Substitutions in a nanobody and its predicted binding

The target is an AraC-type arabinose-binding/dimerisation domain-containing protein from Acidobacteriota, possibly just one domain of it.

Target sequence: MRSAAQSPFKVTHGAWGGLRPTELGERIQLRHLRGGASQACWLTMGAGSKVSTPGVAAECIVTVIEGRLTCLVLGNELQLLPTHHALIPPHVPFLLRAAGRTSATVLLHCSSTLPEWPELQAE

Starting nanobody binder, numbered sequentially along the chain: EVQLVESGGGLVQAGESLRLSCAASGSTSKIFSMGWYRQPPGKQREGVAAITSRGYTFYAESVKGRFAISKANAKNTVYLQMNSLRPEDTAVYYCKVLTISDEYWGQGTQVTVSS

Backbone model:
Amino acid sequence: MRSAAQSPFKVTHGAWGGLRPTELGERIQLRHLRGGASQACWLTMGAGSKVSTPGVAAECIVTVIEGRLTCLVLGNELQLLPTHHALIPPHVPFLLRAAGRTSATVLLHCSSTLPEWPELQAE
Amino acid sequence: EVQLVESGGGLVQAGESLRLSCAASGSTSKIFSMGWYRQPPGKQREGVAAITSRGYTFYAESVKGRFAISKANAKNTVYLQMNSLRPEDTAVYYCKVLTISDEYWGQGTQVTVSS
Repeated sequence: MRSAAQSPFKVTHGAWGGLRPTELGERIQLRHLRGGASQACWLTMGAGSKVSTPGVAAECIVTVIEGRLTCLVLGNELQLLPTHHALIPPHVPFLLRAAGRTSATVLLHCSSTLPEWPELQAE
Repeated sequence: EVQLVESGGGLVQAGESLRLSCAASGSTSKIFSMGWYRQPPGKQREGVAAITSRGYTFYAESVKGRFAISKANAKNTVYLQMNSLRPEDTAVYYCKVLTISDEYWGQGTQVTVSS
């Protein structure tokens, strides 16, 4: 009986748009890229929509790809534009809002498990 | 909507203690954190201490070891025990709550520490 040798090196690639979206309410789509040691979430947020978390047991990096994002975190109200980022410590709750009249696209990266996203409300 | 009722501010001498409290009412089932922020005279508002619904605490470096934040979950109430007060702790202290959908601020309570 023979078994095929498997390479220990696996590389995956693609476009975010090619990943299957998950709906979060009517105006937010999530696309997940999950590895063994890191995870990322591509958020497409309709104008005025909000997502929030009671905290993640990992550092989180929020990067704005498109649009304007308001981030409420530890009493700060951050206004993030494309290429801007926020590095959020573990266990810190935060709320993200697509600001203004346009949608926002946000990349959320965590070093381990992605946060549970609470049920969302949209304006 | 969340309503915040603050109490405990006042005038004290350096070295004394005060305890602030803030009770949240209304749509409180989805509170993620409660905390205290202060605005010293002529300065920008700054964070003092926060406690999350899961019990994690955060402190400004200037108050570590002197201030302690705590909560009473059954009352949706947060407390700030302020010990060894200094004149530079003089500020308006604001309660803040972050919920699933928004943040809410109290109207502030004055703390004045005389030398």

All structures and changes in binding here are predicted, not measured.

Round 1. How does Y56N, in CDR2, change affinity for the target?

Prediction: It probably lowers it sharply. In the starting design, binder Tyr56 rests against target His91. With Asn there, the binder cannot be placed reliably on the target, perhaps because a small amide cannot replace the broad face of a ring. The starting design remains the template, the best design so far and the basis of each new round.

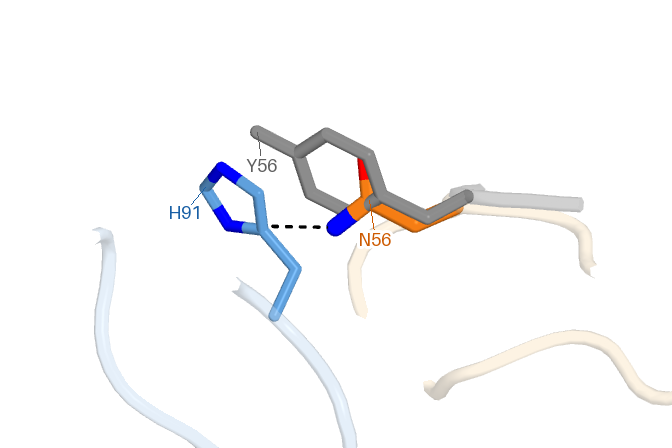
Y56N beside target His91, with the old side chain in gray, the new one in orange and the target's residues in blue. Here and below, any dashes link polar atoms that lie close in one sampled model; some don't hold up in repeat predictions, and the text doesn't count them.

Round 2. Were the binder to carry F32L/T52S, in CDR1 and CDR2, how would it fare against the template?

Prediction: Likely better. Binder Phe32 lies against target Ser52, Thr53, Pro54 and Pro93, while the smaller Leu keeps only Thr53 and Pro54. Binder position 52 touches target Pro93 as either Thr or Ser. In CDR3, Leu98 gains contact with target Leu72, and Ile100 loses its backbone hydrogen bond to target Ser52. Smaller side chains may let the loops settle more comfortably, but neither substitution can be credited alone. Both enter the template.

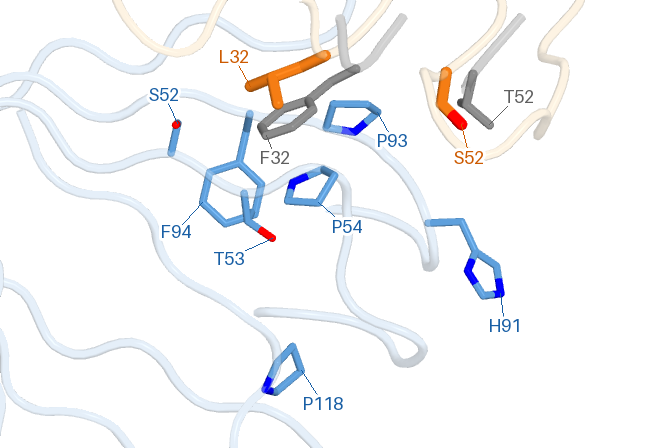
F32L/T52S with target Ser52, Thr53, Pro54 and Pro93.

Round 3. How does F58Y/S101T, in CDR2 and CDR3, look for binding?

Prediction: Poor; binding deteriorates. Binder Phe58 touches target Leu74, His91 and Val92. Tyr keeps Val92 and hydrogen-bonds to the His91 backbone, but leaves Leu74. Binder position 101 keeps its backbone hydrogen bond to target Lys50, though Thr merely touches target Glu123 where Ser forms a hydrogen bond. Either loss could matter, and the pair is dropped.

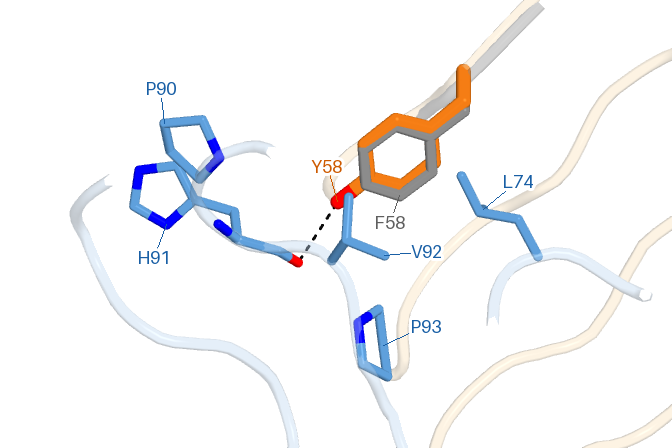
F58Y with target Leu74, His91 and Val92.

Round 4. If K30R/S33M/I100T were made, two in CDR1 and one in CDR3, would binding suffer?

Prediction: No, it would improve. Binder Lys30 has no lasting contact, whereas Arg forms a salt bridge with target Glu123. Binder Ser33 touches only target Pro93, and the longer, nonpolar Met also reaches Leu74. Binder Ile100 only grazes the target, while Thr hydrogen-bonds to Glu123.

Elsewhere, binder Leu32, Leu98 and Ser101 pick up contacts with target Pro93, Leu95 and Glu123 respectively, and binder Trp105 leaves target Gly75. Fuller nonpolar packing and the new polar bonds could each contribute. All three substitutions join the template.

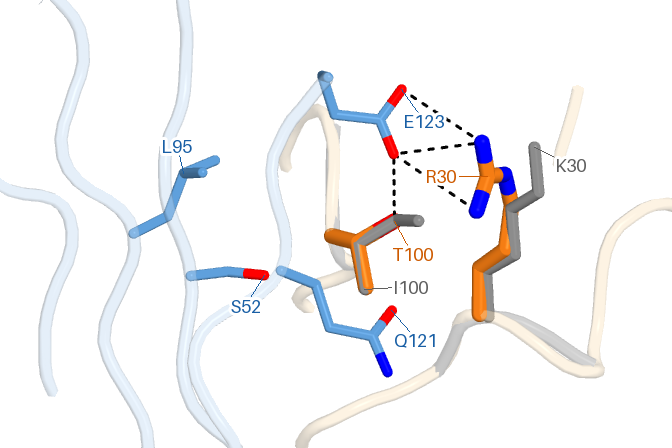
I100T and K30R with target Ser52, Leu95, Gln121 and Glu123.

Round 5. What does Y56L, in CDR2, mean for target engagement?

Prediction: Probably much weaker engagement. Leu still touches target His91, as Tyr does, but binder Lys96 loses contact with target Gly75. Nonpolar bulk alone seems insufficient here, and a flat ring may suit the histidine better. Tyr56 stays.

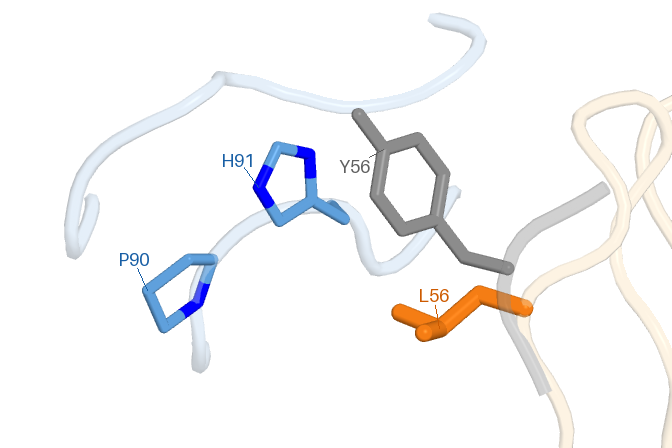
Y56L with target Pro90 and His91.

Round 6. How does R30S, in CDR1, change affinity for the target?

Prediction: It probably leaves it about the same. The salt bridge from binder Arg30 to target Glu123 disappears, and Ser finds no regular partner. Glu123 ends the target chain, where mobility and water may make an ion pair worth little. This suggests that the bridge was not the main source of the gain in round 4. The template keeps Arg30.

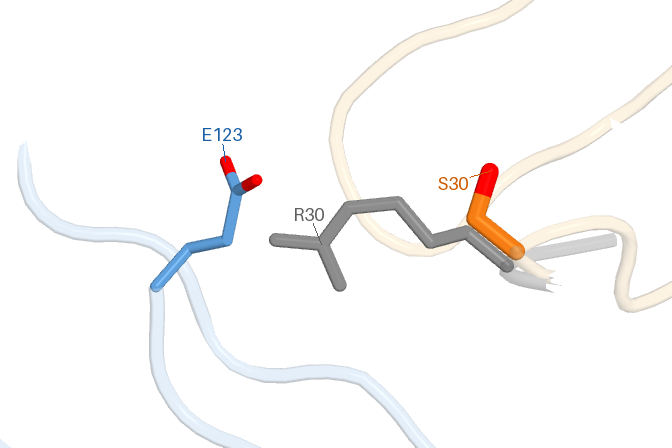
R30S with target Glu123.

Round 7. With Y56D/D102E, in CDR2 and CDR3, how would the binder compare with the template?

Prediction: Likely worse. Asp56 maintains Tyr's contact with target His91. Binder Asp102 only brushes target Leu95 and Arg97, while the longer Glu reaches a salt bridge with Lys50. Binder Leu98, however, loses contact with target Phe94. Removing the ring at 56 would fit the earlier losses, although the two effects cannot be separated. Neither substitution is kept.

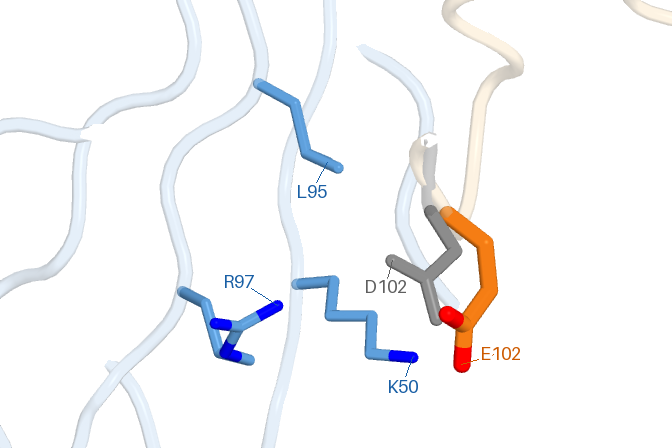
D102E with target Lys50, Leu95 and Arg97.

Round 8. How does L98K/T100M, both in CDR3, look for binding?

Prediction: Very poor; binding falls steeply. In the template, Leu98 nestles against target Leu72, Pro93, Phe94 and Leu95, and Thr100 hydrogen-bonds to target Glu123. The variant has no dependable bound position. A charge on that nonpolar patch is a plausible cause, though Met also removes the hydroxyl at 100. The template stands.

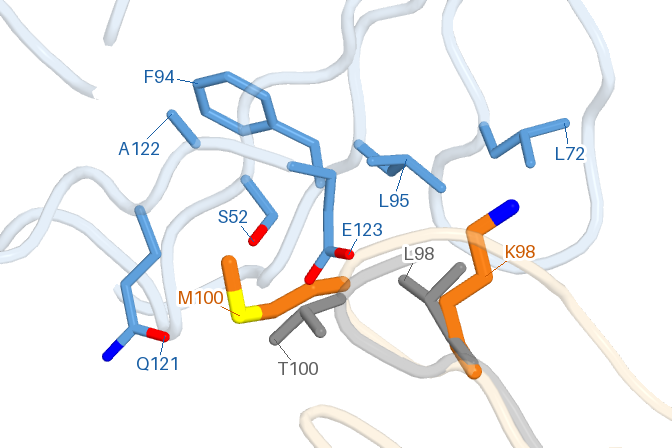
T100M and L98K overlaid on the template's pose, with target Leu72, Phe94, Leu95 and Glu123.

Round 9. If L32Y/T100V/S101D were made, one in CDR1 and two in CDR3, would binding suffer?

Prediction: Yes, badly. The template's Leu32 fits against target Thr53, Pro54 and Pro93, while its Thr100 and Ser101 meet target Glu123 and Ser101 also bonds to Lys50. The variant's placement is too uncertain to read new contacts. Tyr may crowd the prolines, Val lacks Thr's hydroxyl, and Asp brings a negative charge toward Glu123. This round cannot tell these apart, and none is kept.

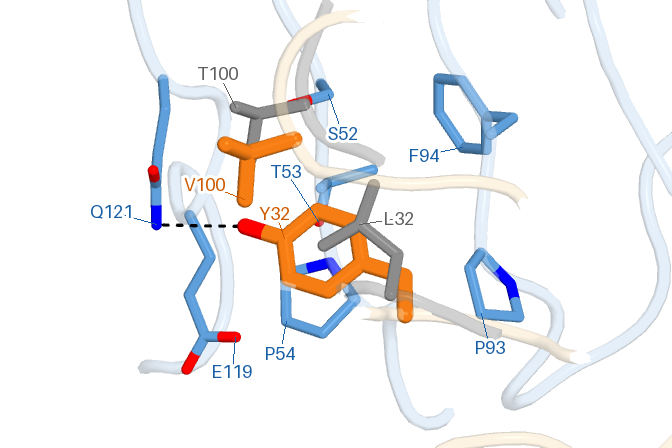
L32Y and T100V with target Thr53, Pro54, Pro93 and Gln121.

Round 10. What does L98V/S101N/D102S, all in CDR3, mean for target engagement?

Prediction: Probably far weaker engagement. No convincing complex emerges. The shorter Val may fail to span the target patch from Leu72 to Leu95 that Leu98 covers. Asn also enlarges the residue beside target Lys50, and Ser removes a charge near target Arg97, so the cause remains open. The template is unchanged.

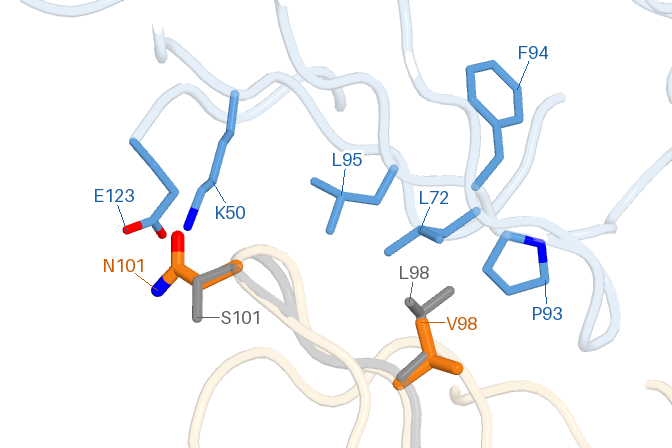
L98V and S101N overlaid on the template's pose, with target Lys50, Leu72, Phe94 and Leu95.

Round 11. How does F58Y alone, in CDR2, change affinity for the target?

Prediction: Probably very little. In this template, Phe58 touches target Val92. Tyr keeps that contact, adds Leu74 and hydrogen-bonds to the His91 backbone, and binder Tyr56 also gains a hydrogen bond to His91. These bonds may only repay the cost of displacing water. The result casts suspicion on S101T in round 3, although the template has changed since then. Phe58 stays.

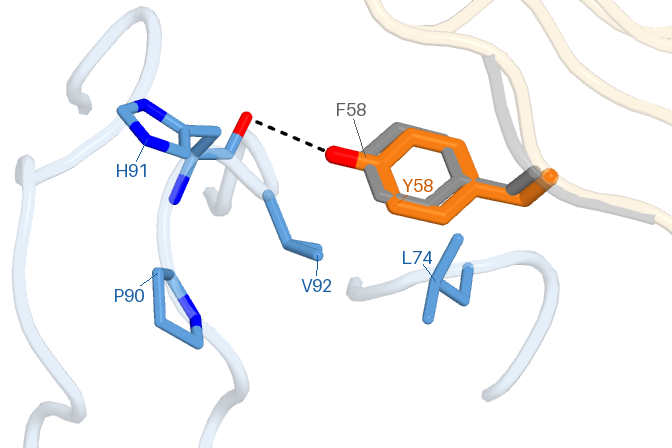
F58Y with target Leu74, Pro90, His91 and Val92.

Round 12. Were the binder to carry Y56V, in CDR2, how would it fare against the template?

Prediction: Likely worse. Val, like Tyr, touches target His91. Designs with Asn, Leu, Asp or Val here all lose ground, which points to a preference for the aromatic ring. The contacts do not explain why Val costs less than Leu. Tyr56 is retained.

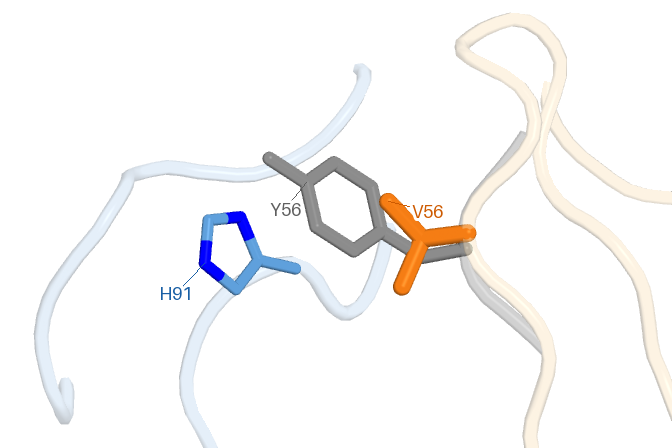
Y56V with target His91.

Round 13. How does S101D alone, in CDR3, look for binding?

Prediction: Unremarkable, with binding essentially unchanged. Asp keeps Ser's backbone hydrogen bond to target Lys50 and adds a salt bridge to it, but also sits near the negative Glu123 that Ser touches. Attraction and repulsion may cancel. The loss in round 9 therefore seems to require L32Y, T100V or both. The template keeps Ser101.

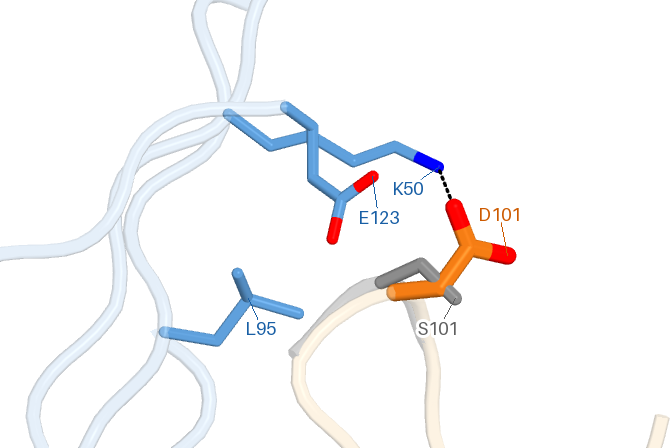
S101D with target Lys50, Leu95 and Glu123.

Round 14. If L32Y/F58Y/L98M were made, one in each CDR, would binding suffer?

Prediction: Yes, severely. The variant cannot be positioned with confidence. F58Y is tolerated alone, so suspicion falls on replacing binder Leu32, beside target Pro54 and Pro93, or binder Leu98, beside target Leu72 and Phe94. Tyr may be too large for the first site, and flexible Met may fit the second less snugly. All three are set aside.

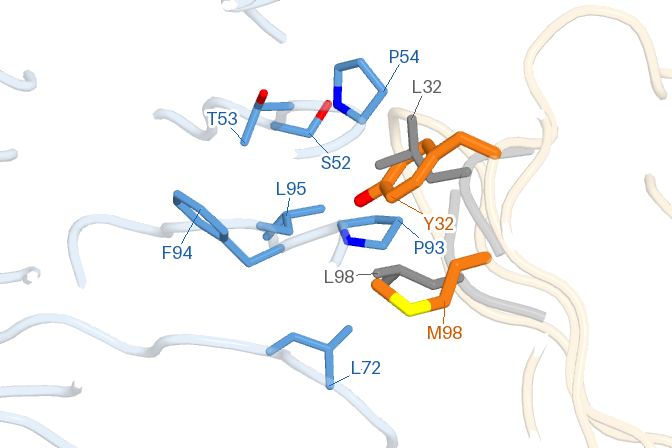
L32Y and L98M with target Pro54, Leu72, Pro93 and Phe94.

Round 15. What does R30K/L32G/S52P, two in CDR1 and one in CDR2, mean for target engagement?

Prediction: Probably much weaker engagement. No reliable binding arrangement appears. Lys is an unlikely culprit, since binder Arg30 can give up its bridge to target Glu123 at little cost. Gly removes the side chain that covers target Thr53, Pro54 and Pro93, and Pro may distort CDR2 where binder Ser52 meets Pro93. The template carries on unaltered.

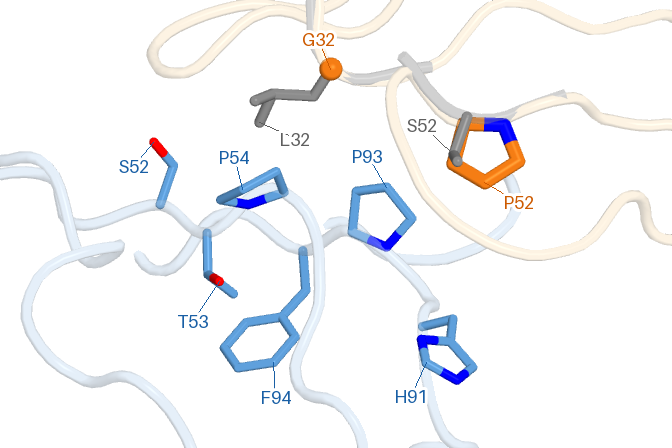
L32G and S52P overlaid on the template's pose, with target Thr53, Pro54 and Pro93.

Round 16. How does F58T/L98M/T99V, one in CDR2 and two in CDR3, change affinity for the target?

Prediction: It probably lowers it greatly. The variant's position on the target is unresolved. Thr removes the ring that meets target Val92, Met alters the fit against target Leu72 and Phe94, and Val replaces a Thr that only skims target Leu95. Every design that replaces binder Leu98 does far worse, though always with other substitutions present. None of these three is adopted.

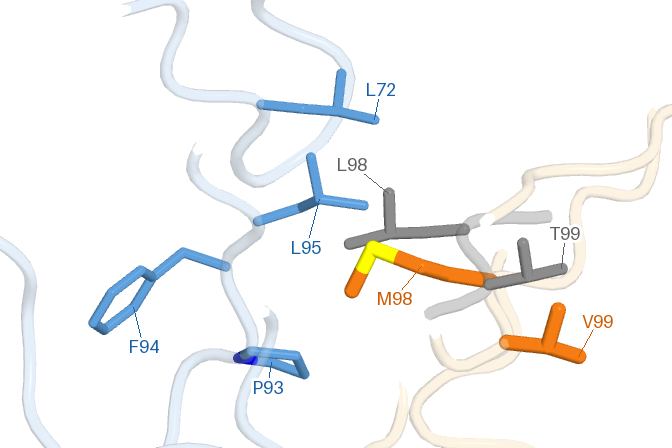
L98M and T99V with target Leu72, Pro93, Phe94 and Leu95.

Round 17. With E103M, in CDR3, how would the binder compare with the template?

Prediction: Likely better. Binder Glu103 lies against target Leu72, with its charge close to the similarly charged target Glu77. Met keeps Leu72 and adds Gly75, while binder Lys96 gains a hydrogen bond to the Gly75 backbone. A neutral chain of similar length plausibly relieves the repulsion and better suits the leucine. Met103 enters the template.

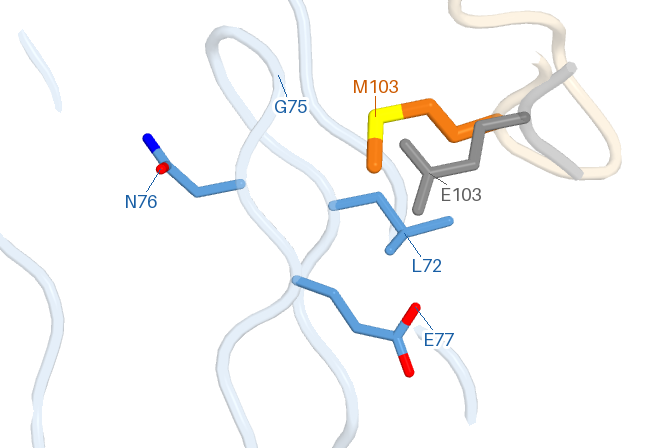
E103M with target Leu72, Gly75, Asn76 and Glu77.

The best design overall carries K30R/F32L/S33M/T52S/I100T/E103M. It is predicted to bind far better than the starting nanobody, with a confidently modelled interface.

Final sequence: EVQLVESGGGLVQAGESLRLSCAASGSTSRILMMGWYRQPPGKQREGVAAISSRGYTFYAESVKGRFAISKANAKNTVYLQMNSLRPEDTAVYYCKVLTTSDMYWGQGTQVTVSS

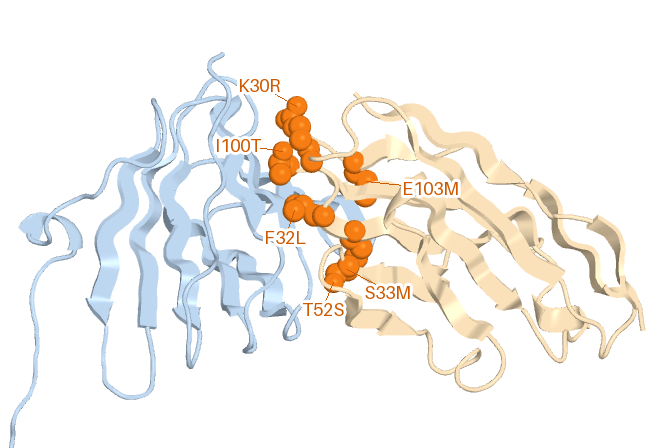
The whole final complex, with the target in pale blue, the binder in pale orange and the side chains that differ from the start as orange spheres.

For this target, the predictions favor nonpolar coverage of the surface around its Leu72, Leu74 and Pro93. On the binder, that means Leu98 across target Leu72, Pro93, Phe94 and Leu95, Leu32 against Thr53, Pro54 and Pro93, Met33 against Leu74 and Pro93, and Met103 against Leu72 and Gly75. Of these, only Met103 is supported by a single substitution. In CDR2, they favor Tyr56 against target His91, Phe or Tyr at 58 against Val92, and a small residue at 52 beside Pro93, with Arg54 resting on target Pro54.

Polar contacts complete the modelled interface. Binder Tyr37, in the framework, and Lys96 bond to the target backbone at Leu74 and Gly75 respectively, the backbone of binder Ser101 bonds to target Lys50, and binder Asp102 pairs with target Arg97. Salt bridges from binder positions 30 and 101 bring no clear predicted gain.

The predictions argue against removing the ring at binder position 56 or placing a negative charge at 103, near target Glu77. Less directly, they discourage replacing Leu98, putting Tyr or Gly at 32, or putting Pro at 52.